# Designing a minibinder against a Planctomycetota PDDEXK-like protein

The target was a putative exodeoxyribonuclease 8 PDDEXK-like domain-containing protein from Planctomycetota, and the sequence used may represent a single domain of it.

Target sequence: MRIDYFSPASGGGIVDLKTCDDLTYFEADARRYGYAHQLAFYRAVLAVARGGELFPVHLIAIEKKPPFRCGVWRFHDDALASAQRENEAAIARLRECQSRDQWPSGYEEARVFDFI

The binder began as a 65-residue design with three helices.

Starting sequence: MTLEEALKILKEIDKRGDGSITEAVYDIVLEIVDDDDEDEEEEEELEQVIINAVKALARIGLGLQ

Here is the predicted structure of the unmutated complex.
């Protein structure tokens, strides 16, 4: 995945462009597709390359059909930090699975629905 | 906003950034063309996509210098 736009100058940071079918559902789509985790990963990688600075992140979604509505979001720093911690935990788990040649899914035991 | 004005703004944003926002916008246009029905797309609709994307970039403060 490439970064669509990056500016080290203030106000720029990371900007990513996505399409969507319906802007009304885009926030749910973003959670479902893991855009916070994707962009937190890019931000973390860029921070390493740029001496540790954590840049702001904006996401733009453009509807694929007329009138081609556009939405603009800025990710809250706390949300990106949380996503980054989750990314780091997932990487640690992946490294452990590779070292042991074991790949548990997390569904090895029966689960209980506890909501109505 | 006209297409010509939007394209000038994209060039200004590219000059100040380290990415290729113009290419990213064109990729969005191409994605819409490929995903659309086989009805012939109006050139005005594709121009509106570019204009709308540039307006969104301006809301972040890009290209307003």
């Amino acid at each position: 995945m490439r970064i669509d736009y990056f500016s080290p100058a203030s106000g720029g940071g990371i900007v990513d462009l996505k399409t969507c079918d319906d802007l009304t559902y885009f926030e749910a789509d973003a959670r479902r597709y893991g855009y916070a985790h994707q962009l937190a990963f890019y931000r973390a990688v860029l921070a390493v390359a740029r001496g540790g600075e954590l840049f702001p992140v904006h996401l733009i979604a453009i509807e694929k059909k007329p009138p081609f509505r556009c939405g603009v979001w800025r990710f809250h720093d706390d949300a990106l930090a949380s996503a980054q911690r989750e990314n780091e935990a997932a990487i640690a788990r992946l490294r452990e699975c590779q070292s042991r040649d074991q790949w548990p899914s997390g569904y090895e035991e029966a689960r209980v629905f506890d909501f109505i | 906003m006209t297409l010509e004005e939007a394209l000038k703004i994209l060039k200004e944003i590219d000059k100040r950034g380290d990415g290729s926002i113009t290419e990213a916008v064109y990729d969005i246009v191409l994605e819409i063309v490929d995903d659309d029905d086989e009805d012939e797309e109006e050139e005005e609709e594709l121009e509106q996509v570019i204009i709308n994307a540039v307006k969104a970039l301006a809301r972040i403060g890009l290209g307003l210098q």

The site on the target combined a strand surface, including Val15, Leu17, Thr19, His58, Ile60, Ile62 and Val72, with loops carrying Arg2, Asp4, Tyr5 and Phe6 on one hand and Lys64, Pro67 and Phe68 on the other. The binder's first helix and the following loop met target Tyr5 and Phe6, while its second and third helices lay against the strands and reached Phe68.

All structures and binding effects described here are computed, and experiments would be needed to confirm them. Each trial was compared with the reference, the best design up to that point.

## Trial 1

Arg16His/Gly17Ser/Ser20Glu/Leu57Ile scored far below the starting design, and the model could not place the variant with confidence. Binder Gly17 had made a backbone hydrogen bond to target Tyr5, and binder Leu57 had rested on target Ile60. Serine may have restricted a loop that needed glycine's flexibility, or the new glutamate may have been repelled by target Asp4, but the individual effects could not be separated.

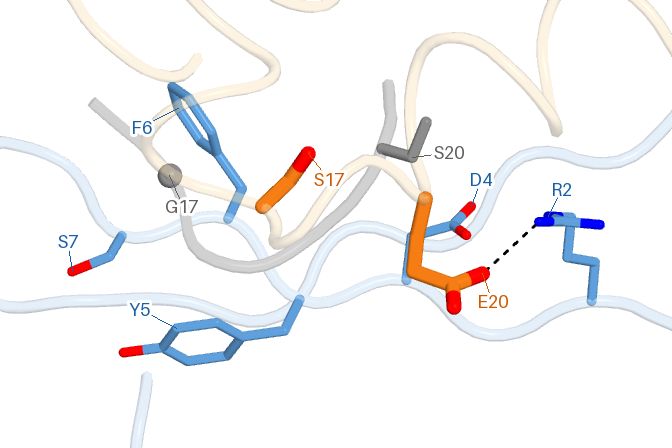
Ser20Glu and Gly17Ser near target Asp4, Tyr5 and Phe6, with old side chains in gray, new ones in orange and target residues in blue. Dashes in these pictures mark polar contacts in a single prediction; the text counts only contacts that most of the models share.

## Trial 2

Ile60Val left predicted affinity about the same, and the reference was retained. In the binder's third helix, isoleucine had packed against target Val15, His58, Ile60 and Val72. The shorter valine kept only His58 and Ile60, suggesting that the extra reach contributed little in this design.

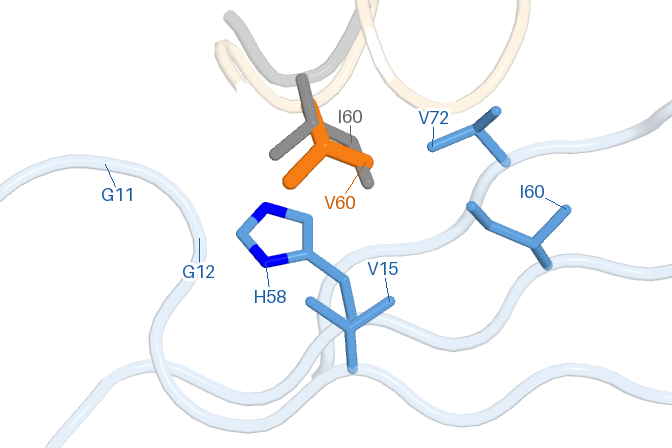
Binder Ile60Val with target Val15, His58, Ile60 and Val72.

## Trial 3

Ala24Arg/Asp36Leu/Glu45Ser raised predicted affinity and became the reference. In the binder's second helix, Ala24 had simply rested on target Asp4. Arginine added a salt bridge to that aspartate, packing against target Leu17 and a hydrogen bond to the Leu17 backbone, a good use of its long stem and charged tip.

Binder Leu36 grazed target Pro66 and Phe68, where aspartate had made no steady contact, and Ser45 stayed on Phe68 as glutamate had. Binder Asp18 and Ile28 lost packing on target Phe6 and Lys18, respectively. Arg24 seemed the likeliest source of the gain, although it was not tested alone.

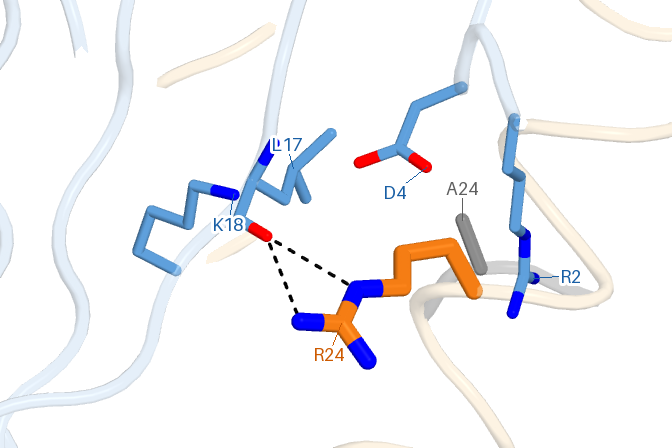
Ala24Arg with target Arg2, Asp4, Leu17 and Lys18.

## Trial 4

With Ala56Leu alone, the binder was far less likely to bind, by the model, and had no reliable docked position. The alanine, in the third helix, had sat directly against target Ile60. Leucine suits a hydrophobic surface chemically, so the probable difficulty was size: the helix appeared to lie too close to the strands to admit it.

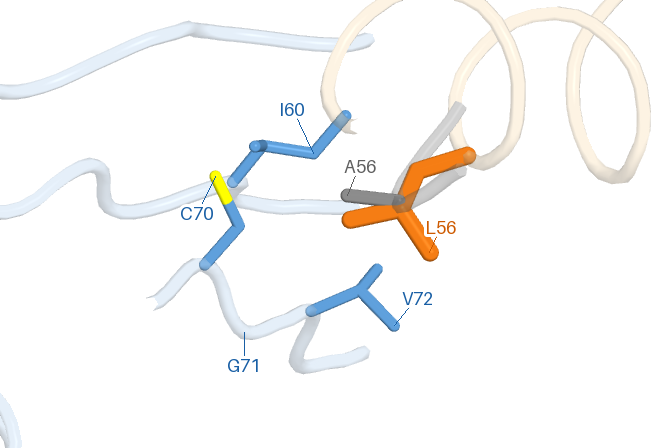
Ala56Leu beside target Ile60, Cys70, Gly71 and Val72.

## Trial 5

Val49Ile scored above the reference and was carried forward. Both residues packed from the binder's third helix onto target Phe68, so no new partner accounted for the gain. The extra carbon may have fitted more snugly against the aromatic ring, and isoleucine is also somewhat better suited to a helix than valine.

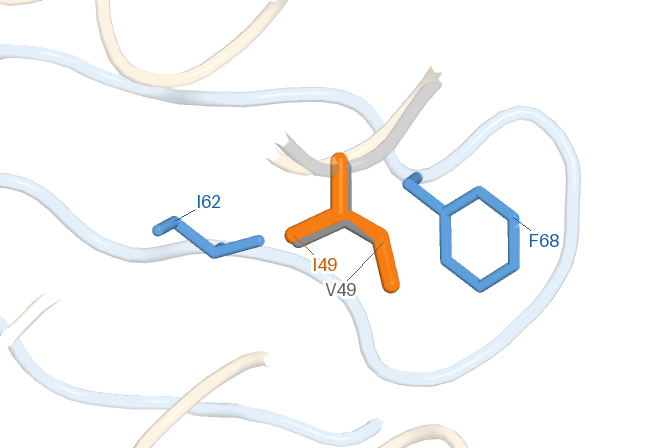
Val49Ile with target Ile62 and Phe68.

## Trial 6

Predicted affinity was higher for Lys8Val/Asp39Glu/Glu44Ala/Arg59Met, which became the new reference. Only binder position 59, in the third helix, had steady contact with the target. Methionine gave up arginine's hydrogen bond to the backbone of target Cys70 but kept the packing on Val72.

An uncharged side chain may have suited that hydrophobic patch, while Glu39 and Ala44 may have favored the binder's helix. The contacts did not establish which mattered.

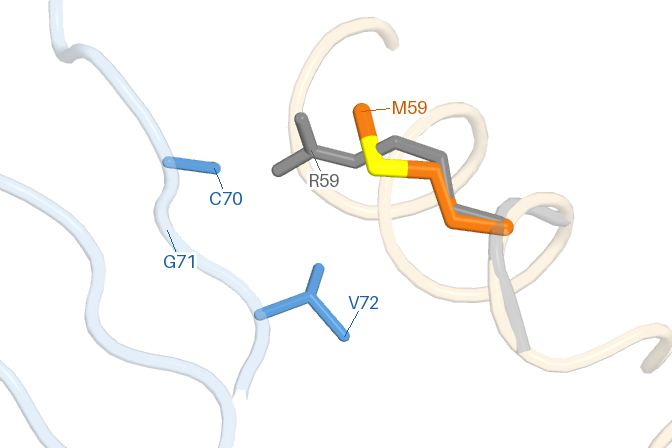
Arg59Met near target Cys70, Gly71 and Val72.

## Trial 7

Ile13Leu/Arg16Lys/Ile28Leu/Asp35Arg lowered predicted affinity sharply. Binder Ile13 had both packed on target Tyr5 and made a backbone hydrogen bond to it; leucine did neither, and the bond from binder Gly17 also disappeared. In the second helix, Ile28 had touched target Leu17, Thr19 and Ile62, whereas leucine reached only Leu17.

Binder Lys16 and Arg35 found no steady partner. Since leucine and isoleucine differ only in branching, the lost packing suggested that shape mattered at one or both isoleucine positions.

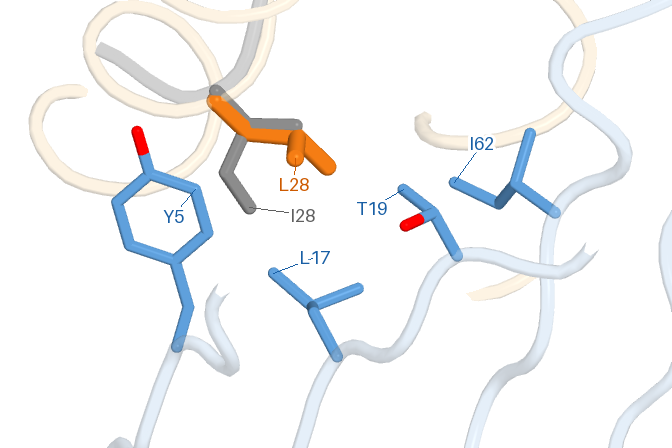
Ile28Leu with target Tyr5, Leu17, Thr19 and Ile62, the old binder superimposed on the new pose.

## Trial 8

Ile21Leu/Ala53Leu/Ile60Val scored below the reference. At the start of the binder's second helix, Ile21 had spanned target Tyr5 and Leu17, but leucine kept only Tyr5. Binder Val60 again fell short of target Val15.

Binder Leu53 and Ile49 gained packing on target Ile62, but binder Gly17, Asp18 and Arg24 lost contacts with target Tyr5, Phe6 and Leu17, respectively. The added packing apparently did not compensate.

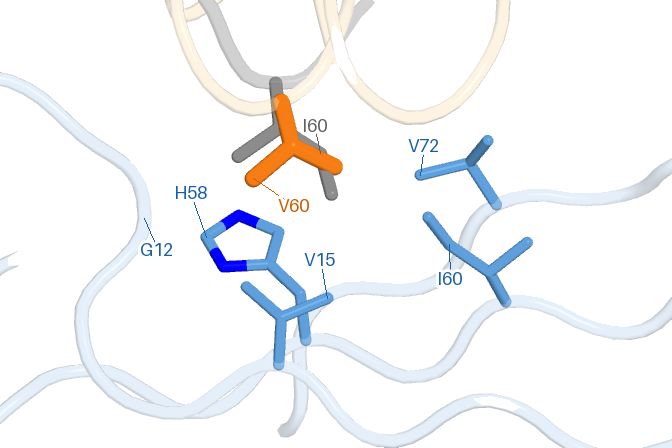
Binder Ile60Val among target Val15, His58, Ile60 and Val72.

## Trial 9

Ile21Leu/Glu38Asp/Ile60Val was also less likely to bind, by the model. Binder Leu21 again missed target Leu17, Val60 kept only target His58, and loop position 38 remained out of contact. Binder Ser20 gained a hydrogen bond to the backbone of target Asp4, while binder Asp18, Arg24 and Leu62 lost packing.

Because Ile60Val alone had been neutral in an earlier background, suspicion fell on Ile21Leu, the other substitution shared with trial 8, though it was not isolated.

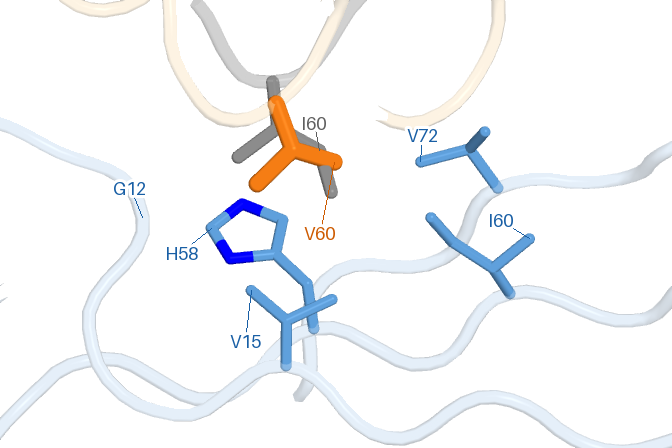
Binder Ile60Val near target Gly12, Val15, His58 and Ile60.

## Trial 10

Predicted affinity was much lower with Ile13Ser/Glu23Leu/Glu31Gln/Ala56Gly. Binder Ser13 kept the backbone hydrogen bond to target Tyr5 but no longer packed on it. Leu23 gave up glutamate's salt bridge to target Arg2, and Gln31 kept the hydrogen bond to target Thr19 without the packing.

Binder Gly56 only skimmed target Ile60, and glycine may also have loosened the helix. New contacts with target Lys65 came alongside reduced packing on target Ile62 and Phe68, so the damage may have been cumulative.

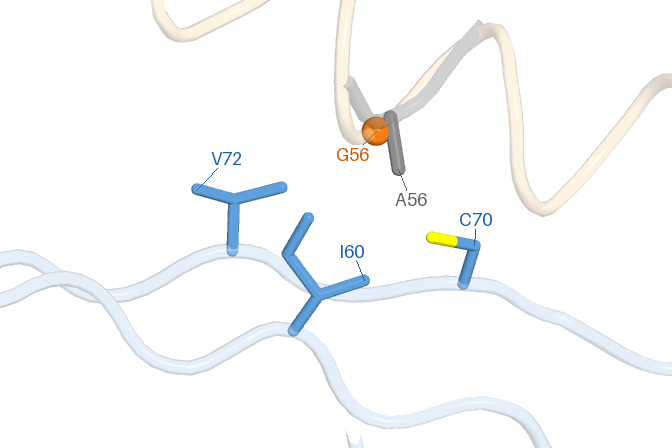
Ala56Gly facing target Ile60, Cys70 and Val72.

## Trial 11

Arg24Glu/Glu31Lys/Leu62Ile scored far below the reference, and the binder shifted on the target. Glu24 abandoned target Asp4 and Leu17 for Tyr5 and Ser7, plausibly because it now carried the same charge as the aspartate. Binder Lys31 lost the hydrogen bond to target Thr19, and binder Ile62 packed on target Ser7 instead of Tyr5.

Binder Ile13 and Gly17 also released Tyr5. Although hydrophobic residues found other partners, the model much preferred the original arrangement.

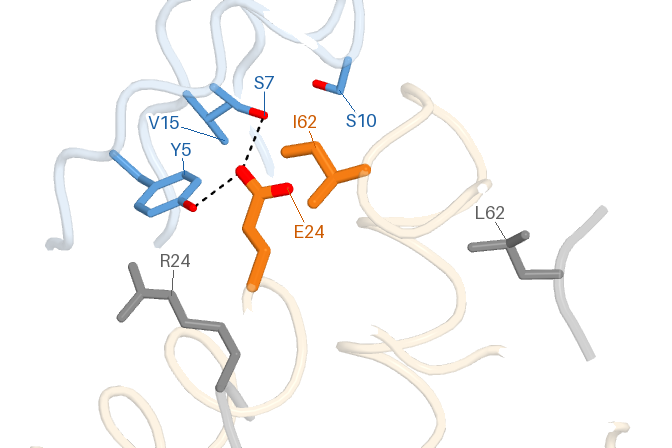
Arg24Glu and Leu62Ile near target Tyr5, Ser7, Ser10 and Val15, the old binder superimposed on the new pose.

## Trial 12

Ile21Gln/Ala56Trp/Leu57Trp/Leu62Ile was far less likely to bind, by the model, which found no convincing complex. Binder Ala56 and Leu57 had both packed on target Ile60, and tryptophans there probably crowded the surface, consistent with Ala56Leu. Glutamine also put a polar group where binder Ile21 had met target Tyr5 and Leu17.

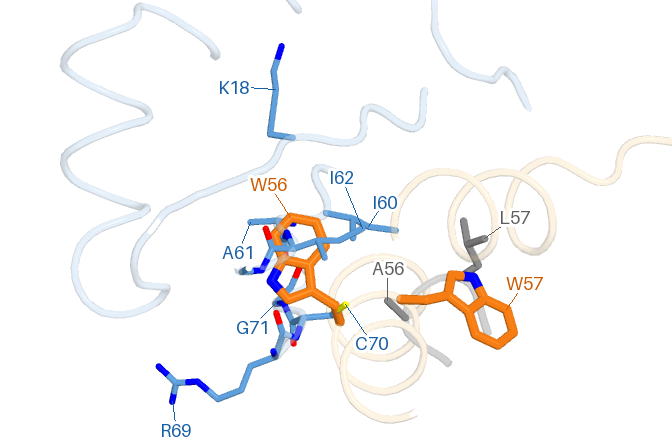
Ala56Trp and Leu57Trp near target Ile60, Ile62 and Cys70, the variant superimposed on the earlier design's pose.

## Trial 13

Arg16Leu/Glu23Asp/Arg24Ala/Ile49Val gave a large drop in predicted affinity. It reversed two accepted substitutions: Ala24 lost arginine's salt bridge to target Asp4 and its hold on Leu17, while Val49 still touched target Phe68. Binder Asp23 kept its charge but lost the salt bridge to target Arg2, perhaps for lack of reach.

Binder Leu16 gained packing on target Pro8, but Ile13 and Gly17 came away from target Tyr5. The result supported the value of the long charged residues without singling out either.

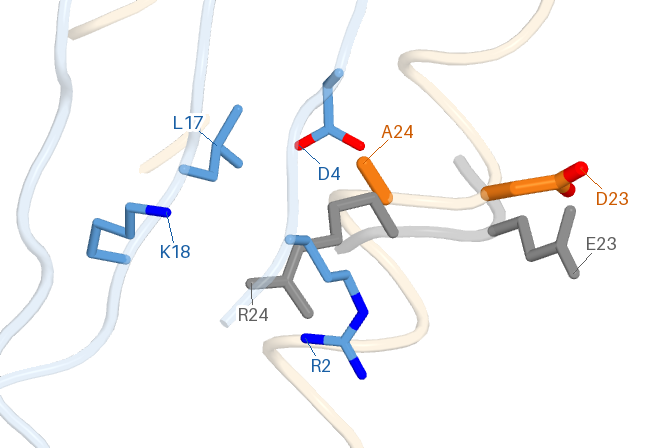
Arg24Ala and Glu23Asp with target Arg2, Asp4 and Leu17.

## Trial 14

Asp18Glu/Ile28Val/Leu36Lys scored level with the reference and was not adopted. In the binder's first loop, Glu18 reproduced aspartate's backbone hydrogen bond and packing with target Phe6, along with its salt bridge to target Arg50.

Binder Val28 lost target Leu17 but held Thr19 and Ile62, which leucine had lost in trial 7, hinting that branching near the backbone mattered more than length. Binder Lys36 traded packing on target Phe68 for a hydrogen bond to the backbone of Lys64.

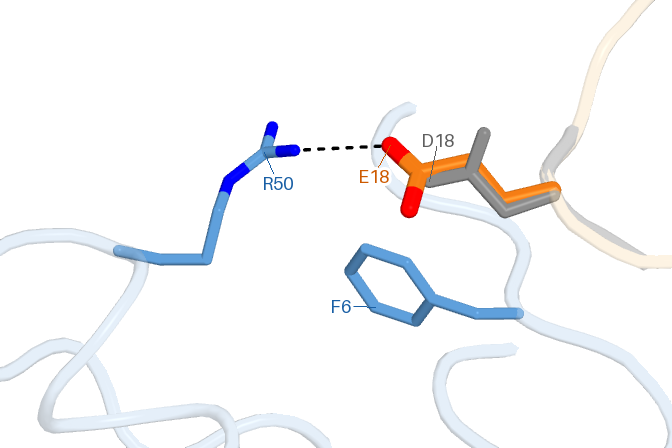
Asp18Glu with target Phe6 and Arg50.

## Trial 15

Ile13Val/Leu36Arg/Leu57Glu/Ile60Phe scored far below the reference, with no dependable placement on the target. The original residues had packed on target Tyr5, Phe68, Ile60 and the Val15/His58 patch, respectively. Burying glutamate against target Ile60 would be costly, and phenylalanine may have been too bulky at binder position 60, but neither explanation could be checked against a structure.

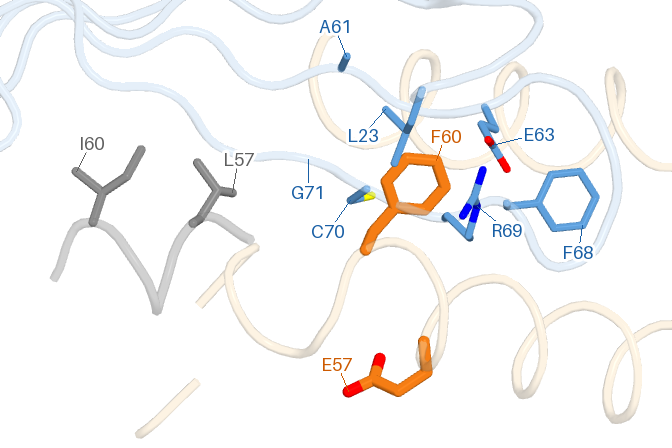
Binder Ile60Phe and Leu57Glu with target Ala61, Glu63, Phe68 and Cys70, the variant superimposed on the earlier design's pose.

## Trial 16

Predicted affinity was lower for Ile13Met/Asp18Trp/Leu36Gln/Ala56Ser. Binder Met13 preserved the contacts with target Tyr5, and Ser56 still packed on target Ile60. Trp18 kept its interactions with target Phe6 but could not form the salt bridge to Arg50, while Gln36 left target Phe68.

Binder Asp35 gained a salt bridge to target Lys64, and Ile32 lost target Thr19. The missing charge pair, reduced packing or a hydroxyl against a hydrophobic surface could each have contributed.

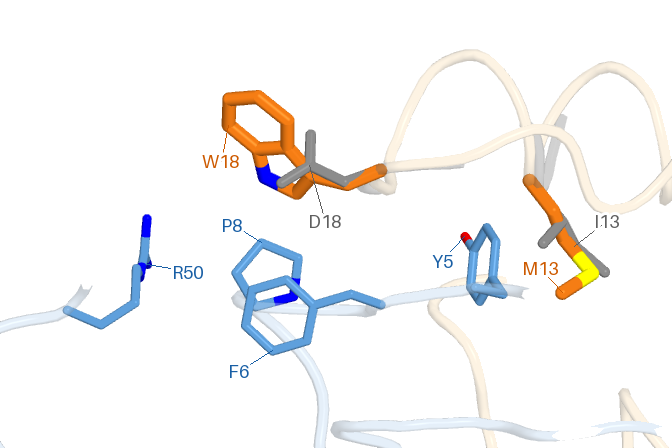
Asp18Trp and Ile13Met with target Tyr5, Phe6, Pro8 and Arg50.

## Trial 17

Arg16Gln made essentially no difference to predicted affinity, and the reference stood. In the binder's first helix, arginine had brushed target Tyr5 and Pro8, and glutamine brushed Phe6 and Ser7 instead. Binder Ile21 gained target Val15, while the backbone hydrogen bonds from binder Ile13, Gly17 and Asp18 disappeared. The contacts did not explain the neutral result, which cautioned against blaming earlier declines on those bonds alone.

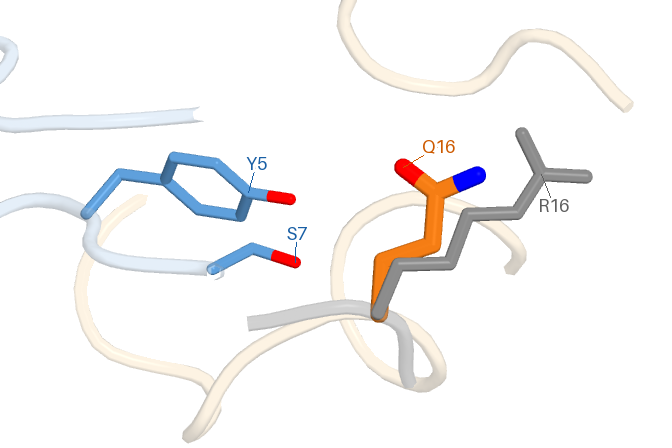
Arg16Gln beside target Tyr5 and Ser7.

## Trial 18

Glu23Ala/Arg24Lys/Glu31Val/Ser45Arg made the binder much less likely to bind, by the model. Ala23 lost the salt bridge to target Arg2, and Val31 lost contact with target Thr19. Lys24 still packed on target Asp4 and Leu17 but made neither arginine's salt bridge nor its hydrogen bond, suggesting that positive charge alone did not replace the guanidinium group.

Binder Arg45 made only glancing contact with target Phe68, and Gln48 left it too. Stripping the second helix of its polar interactions was a plausible cause of the decline.

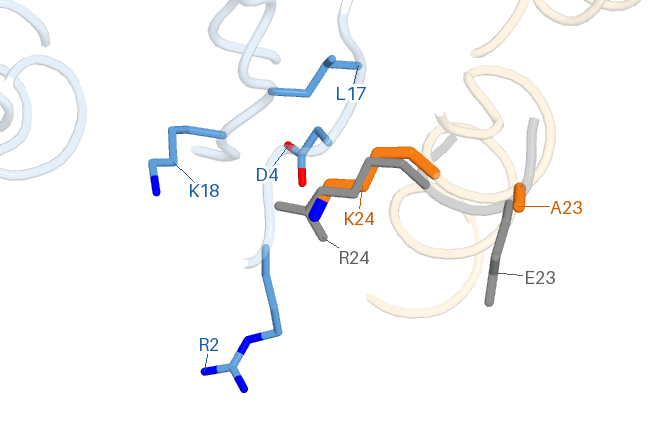
Arg24Lys and Glu23Ala with target Arg2, Asp4 and Leu17.

## The final design and what the predictions favored

The best design was the reference established in trial 6, carrying Lys8Val/Ala24Arg/Asp36Leu/Asp39Glu/Glu44Ala/Glu45Ser/Val49Ile/Arg59Met. It scored far above the start, and its interface was predicted with confidence.

Final sequence: MTLEEALVILKEIDKRGDGSITERVYDIVLEIVDDLDEEEEEEASLEQIIINAVKALAMIGLGLQ

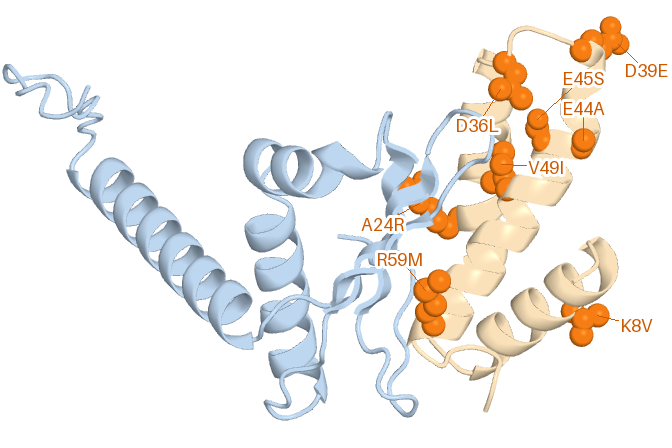
The final complex, with the target in pale blue, the binder in pale orange and side chains that differ from the start as orange spheres.

The predictions favored a close hydrophobic fit. Binder Ile13, Ile21 and Leu62 packed on target Tyr5, while Ile21 and Ile28 reached target Leu17. Target Phe68 gathered binder Ile32, Leu36, Ser45, Gln48 and Ile49, with Asn52 bonding to its backbone. The clearest single-substitution evidence was for isoleucine over valine at binder position 49, and for alanine over leucine at 56, facing target Ile60. Binder Leu57, Met59 and Ile60 completed the strand contact, and valine was tolerated at 60 on its own.

Around this core, the model favored matched polar partners, although that evidence came from combined substitutions. These were an arginine at binder position 24 for target Asp4 and the Leu17 backbone, glutamates at 23 and 31 for target Arg2 and Thr19, and an acidic residue at 18 for target Arg50. The predictions argued most clearly against bulk at binder position 56, and more tentatively against charge or bulk at 57, removing the second helix's polar contacts, and treating leucine as interchangeable with the interface isoleucines.